# Interface edits in a nanobody against a bacterial plasmid stabilization protein

The starting design is a 123-residue nanobody whose three binding loops, CDR1 to CDR3, sit against a bacterial plasmid stabilization system protein. CDR1 meets a short helix near the target's C-terminus, CDR2 lies between that terminus and a neighbouring loop, and an acidic CDR3 faces a cluster of arginines.

Target sequence: MIVEFRKSFEKDLSKIKDETILQRIQKVIEEVENAENIGELSNIKKLKTDGDYYRIRVGDYRIGLKISDNIFVFIRALPRKDIYRYFP

Starting design: QVQLVESGGGLVQPGGSLRLSCAASGFTISDYLMTWVRQAPGKGPEWIATIYPQGSTGYDDSTKGRFTISRDNAKNTLYLQMTSLKPEDTALYYCAKLSDMDSDDAVLEIEYRGPGTQVTVSS

The two are predicted to dock like this:
Amino acid sequence: MIVEFRKSFEKDLSKIKDETILQRIQKVIEEVENAENIGELSNIKKLKTDGDYYRIRVGDYRIGLKISDNIFVFIRALPRKDIYRYFP
Amino acid sequence: QVQLVESGGGLVQPGGSLRLSCAASGFTISDYLMTWVRQAPGKGPEWIATIYPQGSTGYDDSTKGRFTISRDNAKNTLYLQMTSLKPEDTALYYCAKLSDMDSDDAVLEIEYRGPGTQVTVSS
């Protein structure tokens, strides 16, 4: 799968100080890159919204992304208490 | 104290339209996920539509294209515009404030709800 990163995702990552979470997020990105379809991914859910917005669980963090034509656009990386305040 | 009060229900013929209102107090509706749910007699609750703090919306497939969720932040009021109503839309409709914390299963959890307003679609 092709991955793309929005600046908002990069900005969110820069605010994360927990190295363990950052390493797990890196692993998730690699899993997405290596996957042939969305069904191979664990901890991913489609949001109840119009559009192809998803979130991936990483501990207490949520990765917000949009999926279109085998392109995964990473948009946000936020605590689970904040994800729906700012994403989609 | 959180309070949600729905209004605008009633008896309408098939093909008709209604606009439901949900007046909220005790919190700011634009800060939270807000949703409309319906429940017909003898059935479980059915999710209809959700609006996110930043304005994105989502709809259940059965009502998509016929129902529109919206809000007026100045009046702290949530709306459901219903069109092309069918007898199977007959239910008690209520609004709900959802928890702002995502679960591991991404289940939307109702934190508070109103008593509801009845919508009856009949010839």
């Amino acid at each position: 799968m092709i991955v793309e990163f929005r600046k908002s995702f990069e900005k969110d990552l820069s605010k994360i100080k927990d190295e363990t979470i950052l390493q797990r997020i890196q692993k998730v990105i690699e899993e997405v890159e290596n996957a042939e379809n969305i069904g191979e991914l664990s901890n991913i859910k489609k949001l109840k919204t119009d559009g192809d917005y998803y979130r991936i669980r990483v501990g207490d963090y949520r990765i917000g992304l949009k999926i279109s034509d085998n392109i995964f656009v990473f948009i946000r990386a936020l605590p689970r208490k904040d994800i729906y305040r700012y994403f989609p | 104290q959180v309070q949600l009060v729905e209004s605008g229900g009633g008896l309408v013929q098939p093909g008709g339209s209604l606009r439901l209102s949900c007046a909220a107090s005790g919190f700011t509706i634009s800060d939270y996920l807000m949703t409309w749910v319906r429940q017909a007699p003898g059935k479980g609750p059915e999710w209809i539509a959700t609006i996110y703090p930043q304005g994105s919306t989502g709809y259940d497939d059965s009502t998509k294209g016929r129902f529109t969720i919206s809000r007026d932040n100045a009046k702290n009021t949530l709306y459901l515009q219903m069109t092309s109503l069918k007898p199977e839309d007959t239910a008690l409709y209520y609004c709900a404030k959802l928890s702002d914390m995502d679960s591991d299963d991404a289940v939307l959890e109702i934190e508070y709800r109103g008593p509801g307003t009845q919508v009856t679609v009949s010839s």

Every structure and every gain, loss or tie described here is computed rather than measured. Numbering is sequential along each chain and follows no antibody scheme. Each step edits the parent sequence, meaning the best design so far.

## T57N, D100R and D104W

In CDR2, T57 hydrogen-bonds through its backbone to target T49 and D50. In CDR3, D100 forms a salt bridge with target R85, and D104 with target R57 and R62. The T57N/D100R/D104W variant is predicted to bind less avidly than the parent sequence, which is retained. No reliable pose emerges, but losing acids beside arginines may contribute.

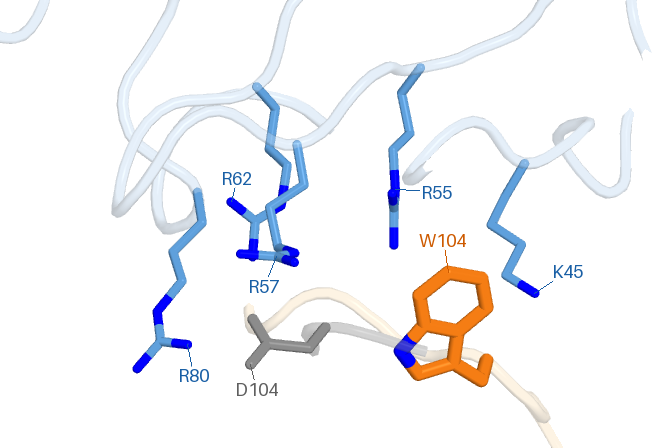
D104W, laid onto the parent's pose, with the old side chain gray, the new one orange and target K45, R55, R57, R62 and R80 blue. Only one of the repeated predictions is pictured each time, with dashes for its possible hydrogen bonds; the text follows the consensus of the predictions, so the two can differ.

## Y52E and M101Q

Y52 in CDR2 hydrogen-bonds to the target's K48 backbone and rests against K48, Y84 and P88, while M101 in CDR3 touches target R80. Should the binder carry Y52E and M101Q, its affinity is expected to fall sharply, so neither is kept. The pose is uncertain, though the lost aromatic ring is a plausible cause.

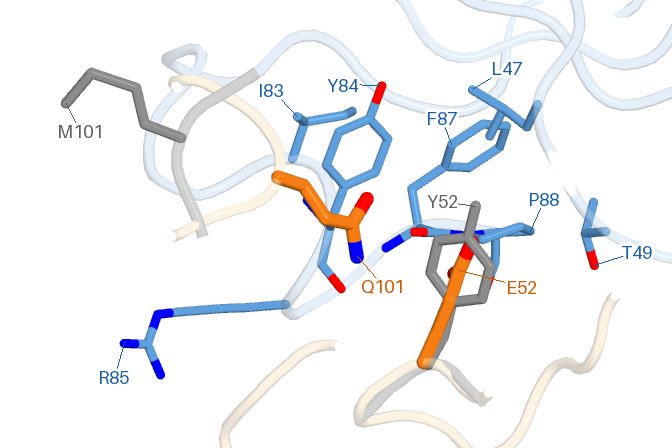
Y52E and M101Q, laid onto the parent's pose, near target T49, Y84, R85 and P88.

## Q54D and S103Q

Q54 in CDR2 hydrogen-bonds to the backbone of target F87 and P88, and the backbone of S103 in CDR3 to target R55. With Q54D and S103Q, the prediction is a large regression, and the parent sequence stands. The variant cannot be placed reliably, leaving the cause unresolved.

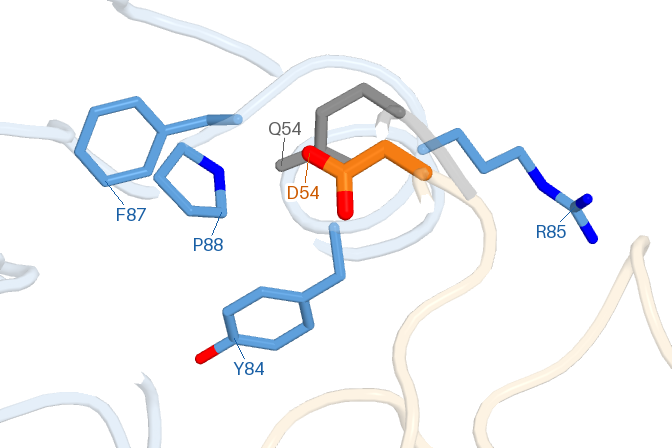
Q54D beside target Y84, R85, F87 and P88.

## Y52F and D102R

Y52F removes the hydroxyl from the tyrosine beside target K48. D102R reverses a CDR3 charge that pairs with target R55 and R62, at a position also bonded to R80 and Y84. In silico, the pair should lower affinity greatly, and it is dropped. Without a dependable pose, repulsion between arginines is only an inference.

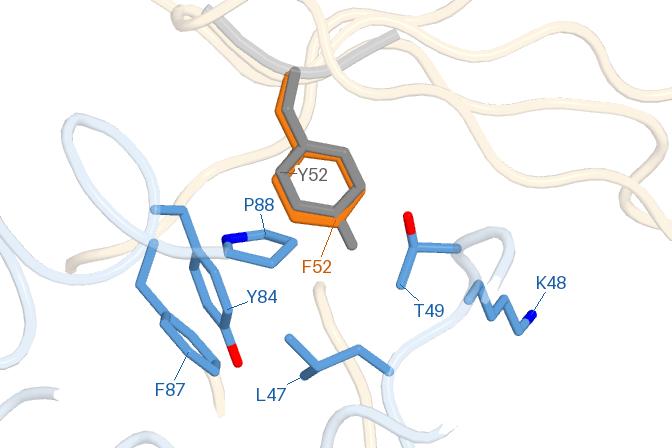
Y52F among target K48, T49, Y84 and P88.

## L33T, S103D and A106E

L33 in CDR1 lies against target Y84. In CDR3, S103 bonds to target R55 and A106 touches target K45. The L33T/S103D/A106E variant is predicted to bind about as well as the parent sequence, which stays. D103 preserves the backbone bond, while T33 and E106 only graze the target. A new bridge from D104 to target R80 may offset the lost packing.

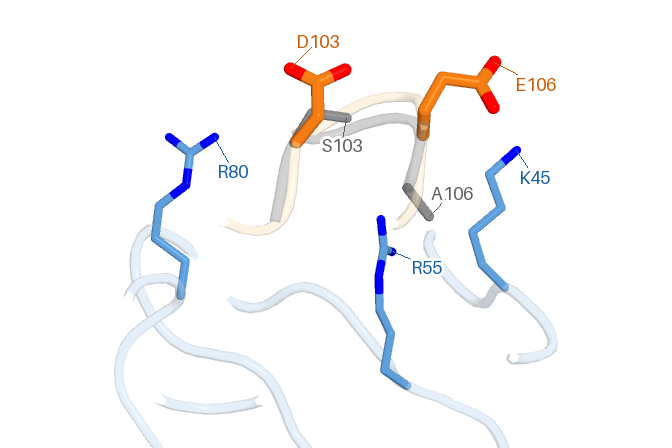
S103D and A106E near target K45, R55 and R80.

## Y32E, P53W and T57H

Y32 in CDR1 brushes target R85, P53 in CDR2 nestles against target Y84 and R85, and T57 bonds to target T49 and D50. Should the binder carry Y32E, P53W and T57H, its computed affinity falls steeply, and none is retained. No trustworthy pose results; tryptophan may be too bulky for the proline's place.

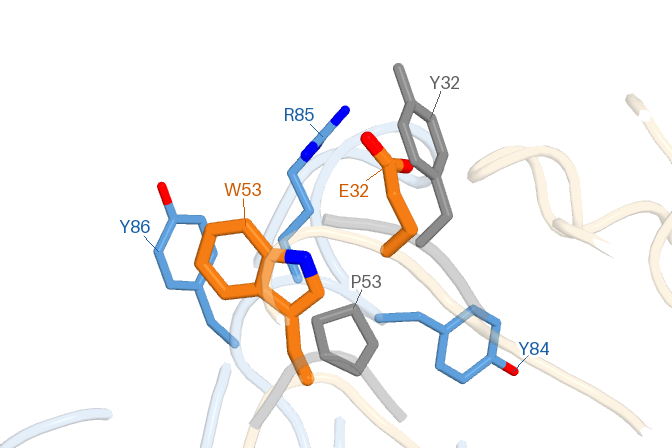
P53W and Y32E beside target Y84, R85 and Y86.

## Q54L

Q54L replaces the amide that bonds to the backbone of target F87 and P88. The prediction is a large improvement, and this variant becomes the parent sequence. L54 settles against target Y86, suggesting that covering an aromatic ring is worth more here than hydrogen bonds that compete with water. CDR3 also adjusts, with D100 reaching target R80 and Y84.

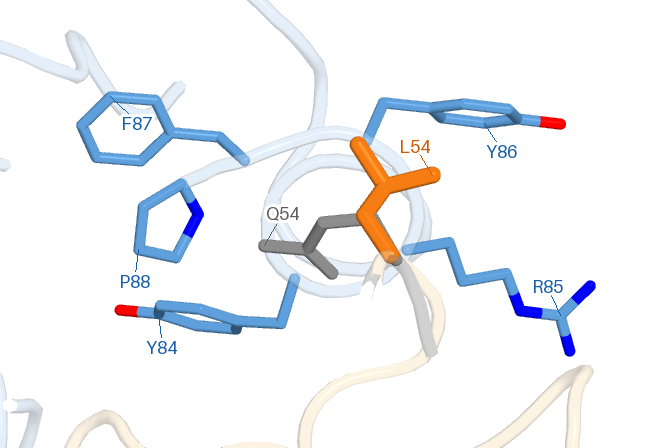
Q54L beside target Y86, F87 and P88.

## Y59G and D102I

Y59 in CDR2 now only skims target D50, whereas D102 bridges target R55, R62 and R80 and hydrogen-bonds to Y84. In silico, Y59G with D102I should lower affinity, so both are set aside. I102 keeps only packing against target Y84, and the missing salt bridges probably contribute to the decline.

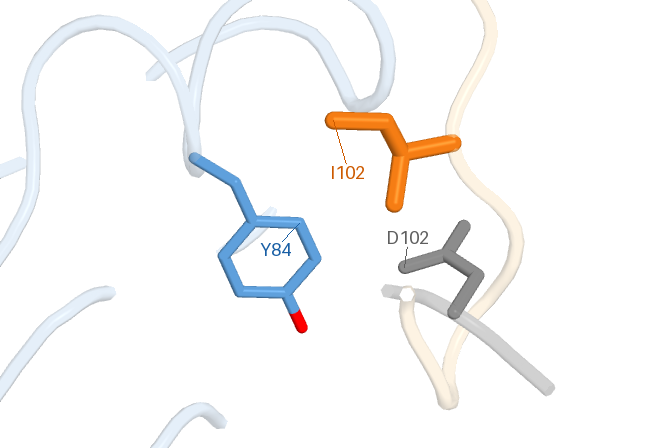
D102I beside target Y84, with the parent laid onto the new pose.

## Y32S and S103D

Y32 rests against target R85, and the S103 backbone bonds to target K45. The Y32S/S103D variant is expected to match the parent sequence in binding and is not adopted. S32 loses steady contact, and D103 bonds to target R55 through its backbone. The added charge finds no salt bridge, which may be why nothing is gained.

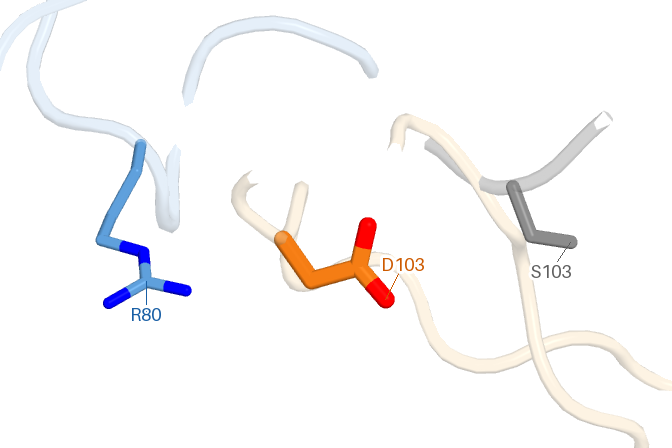
S103D near target R80, with the parent laid onto the new pose.

## G58Q

G58 in CDR2 lightly touches target K48, T49 and D50. Should the binder carry G58Q, its affinity is predicted to fall, so glycine stays. Q58 leans on target K48, but framework W47 loses its packing there, and Y52 and T57 lose hydrogen bonds to the same loop. The added side chain appears to displace its neighbours.

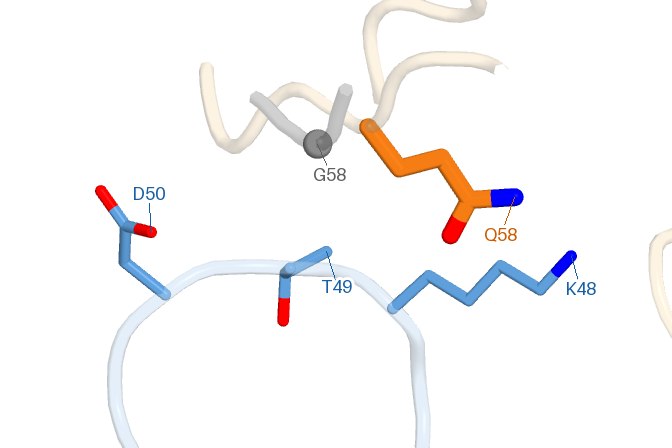
G58Q against target K48, T49 and D50.

## T57R and D102F

T57 bonds to target T49 and D50, and D102 engages the target's arginine cluster. For T57R with D102F, the computed result is a regression, and the parent sequence remains. R57 keeps only the backbone bond to target D50, and F102 only packing against target Y84. D104 gains bridges to target R57 and R62, apparently too little to compensate.

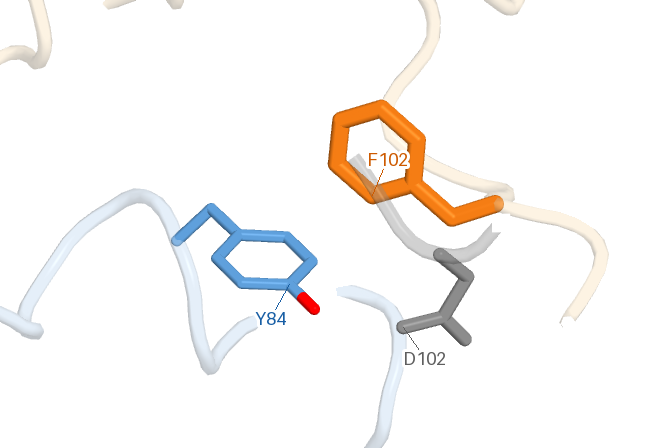
D102F beside target Y84, with the parent laid onto the new pose.

## S56N and D100S

S56 in CDR2 grazes target T49 and P88, while D100 pairs with target R80 and touches Y84. In silico, S56N with D100S should raise affinity, and both enter the parent sequence. N56 fits against target P88, and S100 stays on target Y84 without the salt bridge. Closer CDR2 packing may outweigh that loss, although neither edit is tested alone.

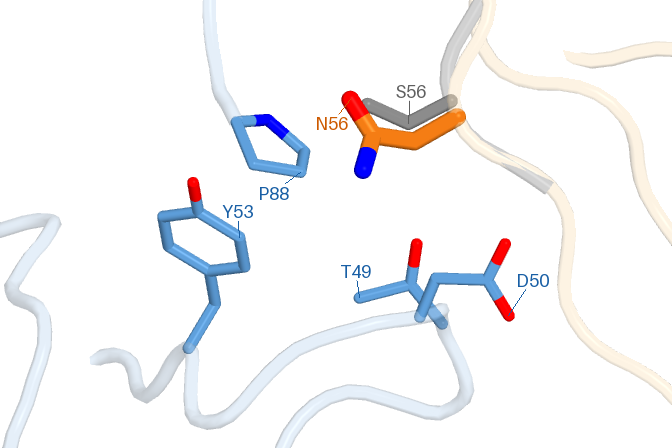
S56N among target T49, D50, Y53 and P88.

## L54R, S100D and M101P

L54 covers target Y86, S100 touches target Y84, and M101 lies against target K48 and Y84. The L54R/S100D/M101P variant is predicted to bind far less avidly than the parent sequence and is discarded. R54 still reaches target Y86 and D100 regains target R80, but P101 loses target K48. A charge in place of leucine, or a loop constrained by proline, could be responsible.

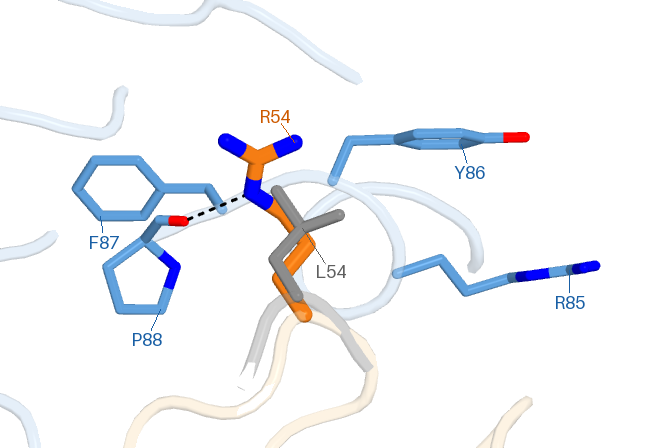
L54R beside target R85, Y86, F87 and P88.

## S103D

S103 now makes only glancing contact with target K45. Should the binder carry S103D alone, its modelled affinity falls, so serine is kept. D103 merely skims target R55, and the contacts do not explain the decline.

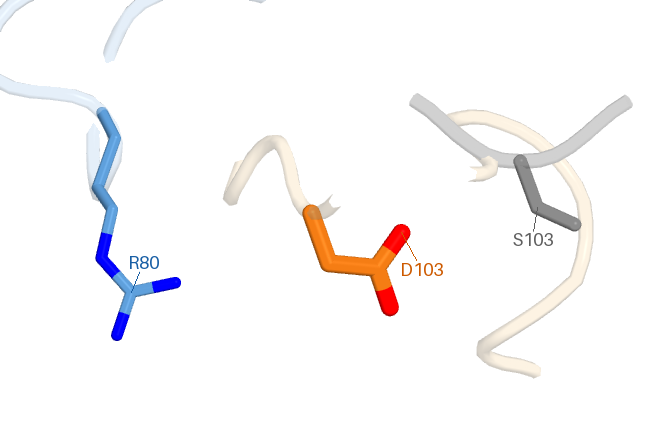
S103D near target R80, with the parent laid onto the new pose.

## L54V, G58Q and S100Y

L54 and S100 rest on target Y86 and Y84 respectively, and G58 brushes target K48 and T49. With L54V, G58Q and S100Y, the prediction is a large regression, leaving the parent sequence unchanged. No convincing pose is found. G58Q is unfavorable alone, and the shorter valine or bulkier tyrosine may add to its cost.

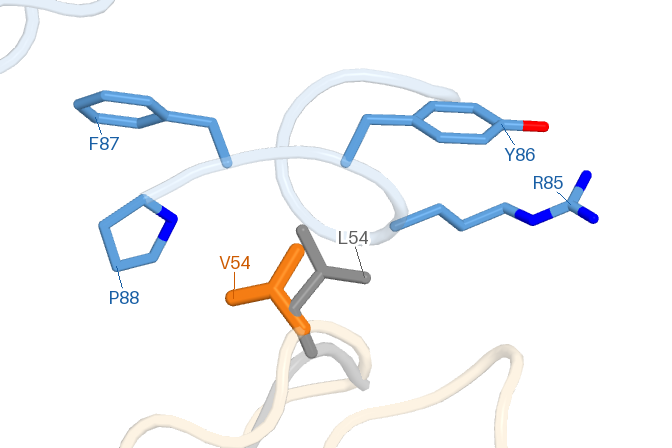
L54V beside target R85, Y86, F87 and P88.

## Y32S, A106P and L108D

Y32 grazes target R85, while A106 and L108 in CDR3 have no lasting contact. In silico, Y32S, A106P and L108D together should raise affinity, and all are carried forward. P106 meets target K48, S32 and D108 make no steady contact, and D31 in CDR1 trades its backbone bond to target R85 for a salt bridge. Proline may steady the loop, but its share is not isolated.

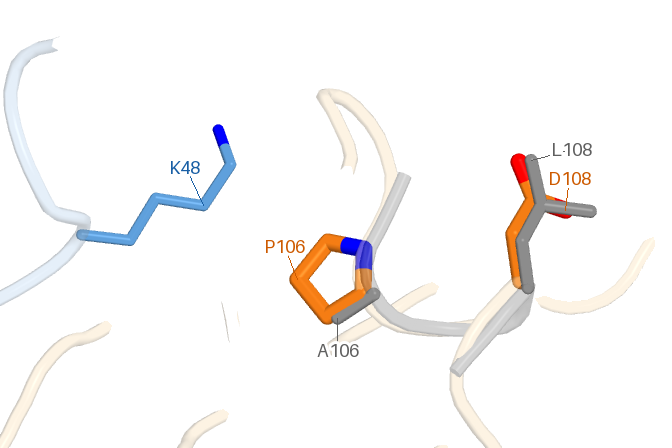
A106P and L108D shown with target K48.

## Y52H

Y52 hydrogen-bonds to the target's K48 backbone and lies against T49 and P88. The Y52H variant is expected to bind far less avidly than the parent sequence, so tyrosine remains. The pose is unresolved, but the smaller ring probably cannot span the same contacts.

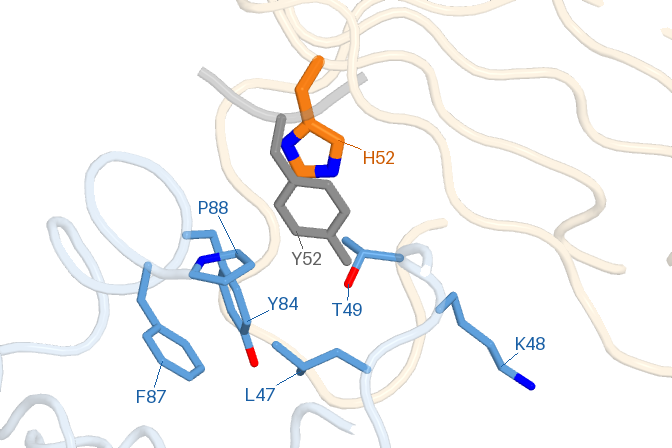
Y52H among target K48, T49, Y84 and P88.

## What the target asks of a binder

The best design carries Y32S, Q54L, S56N, D100S, A106P and L108D. It has a confidently modelled interface and is predicted to bind far better than the start.

Final design: QVQLVESGGGLVQPGGSLRLSCAASGFTISDSLMTWVRQAPGKGPEWIATIYPLGNTGYDDSTKGRFTISRDNAKNTLYLQMTSLKPEDTALYYCAKLSSMDSDDPVDEIEYRGPGTQVTVSS

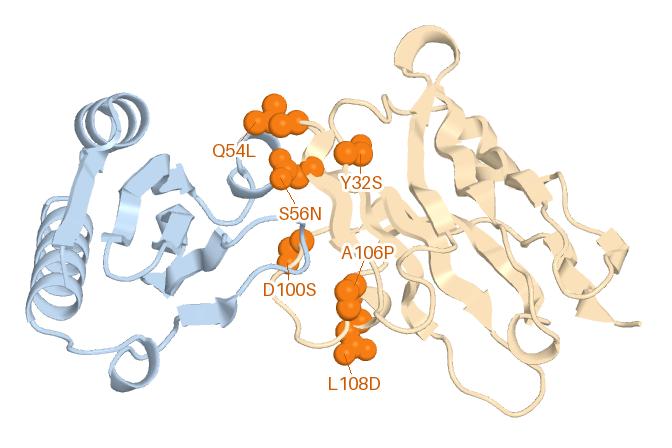
The final complex, with the target pale blue, the binder pale orange and side chains that differ from the start as orange spheres.

In CDR2, the predictions most clearly favor leucine at 54 against target Y86, tyrosine at 52 between target K48 and P88, and glycine at 58, which seems to leave room for W47 and the T57 backbone. In CDR3, they favor aspartate at 102 facing target R55 and R62, although its replacements always come with other edits. L33, P53 and M101 surround target Y84. Asparagine at 56, serine at 100 and proline at 106 are supported only in combination.

The predictions argue against replacing Y52, crowding position 58, or putting a hydrophobic or positive side chain at 102. Nor is negative charge helpful everywhere on this basic surface, since no variant with S103D improves on its parent. They favor acids that find a salt-bridge partner, together with close packing against the target's C-terminal tyrosines and proline.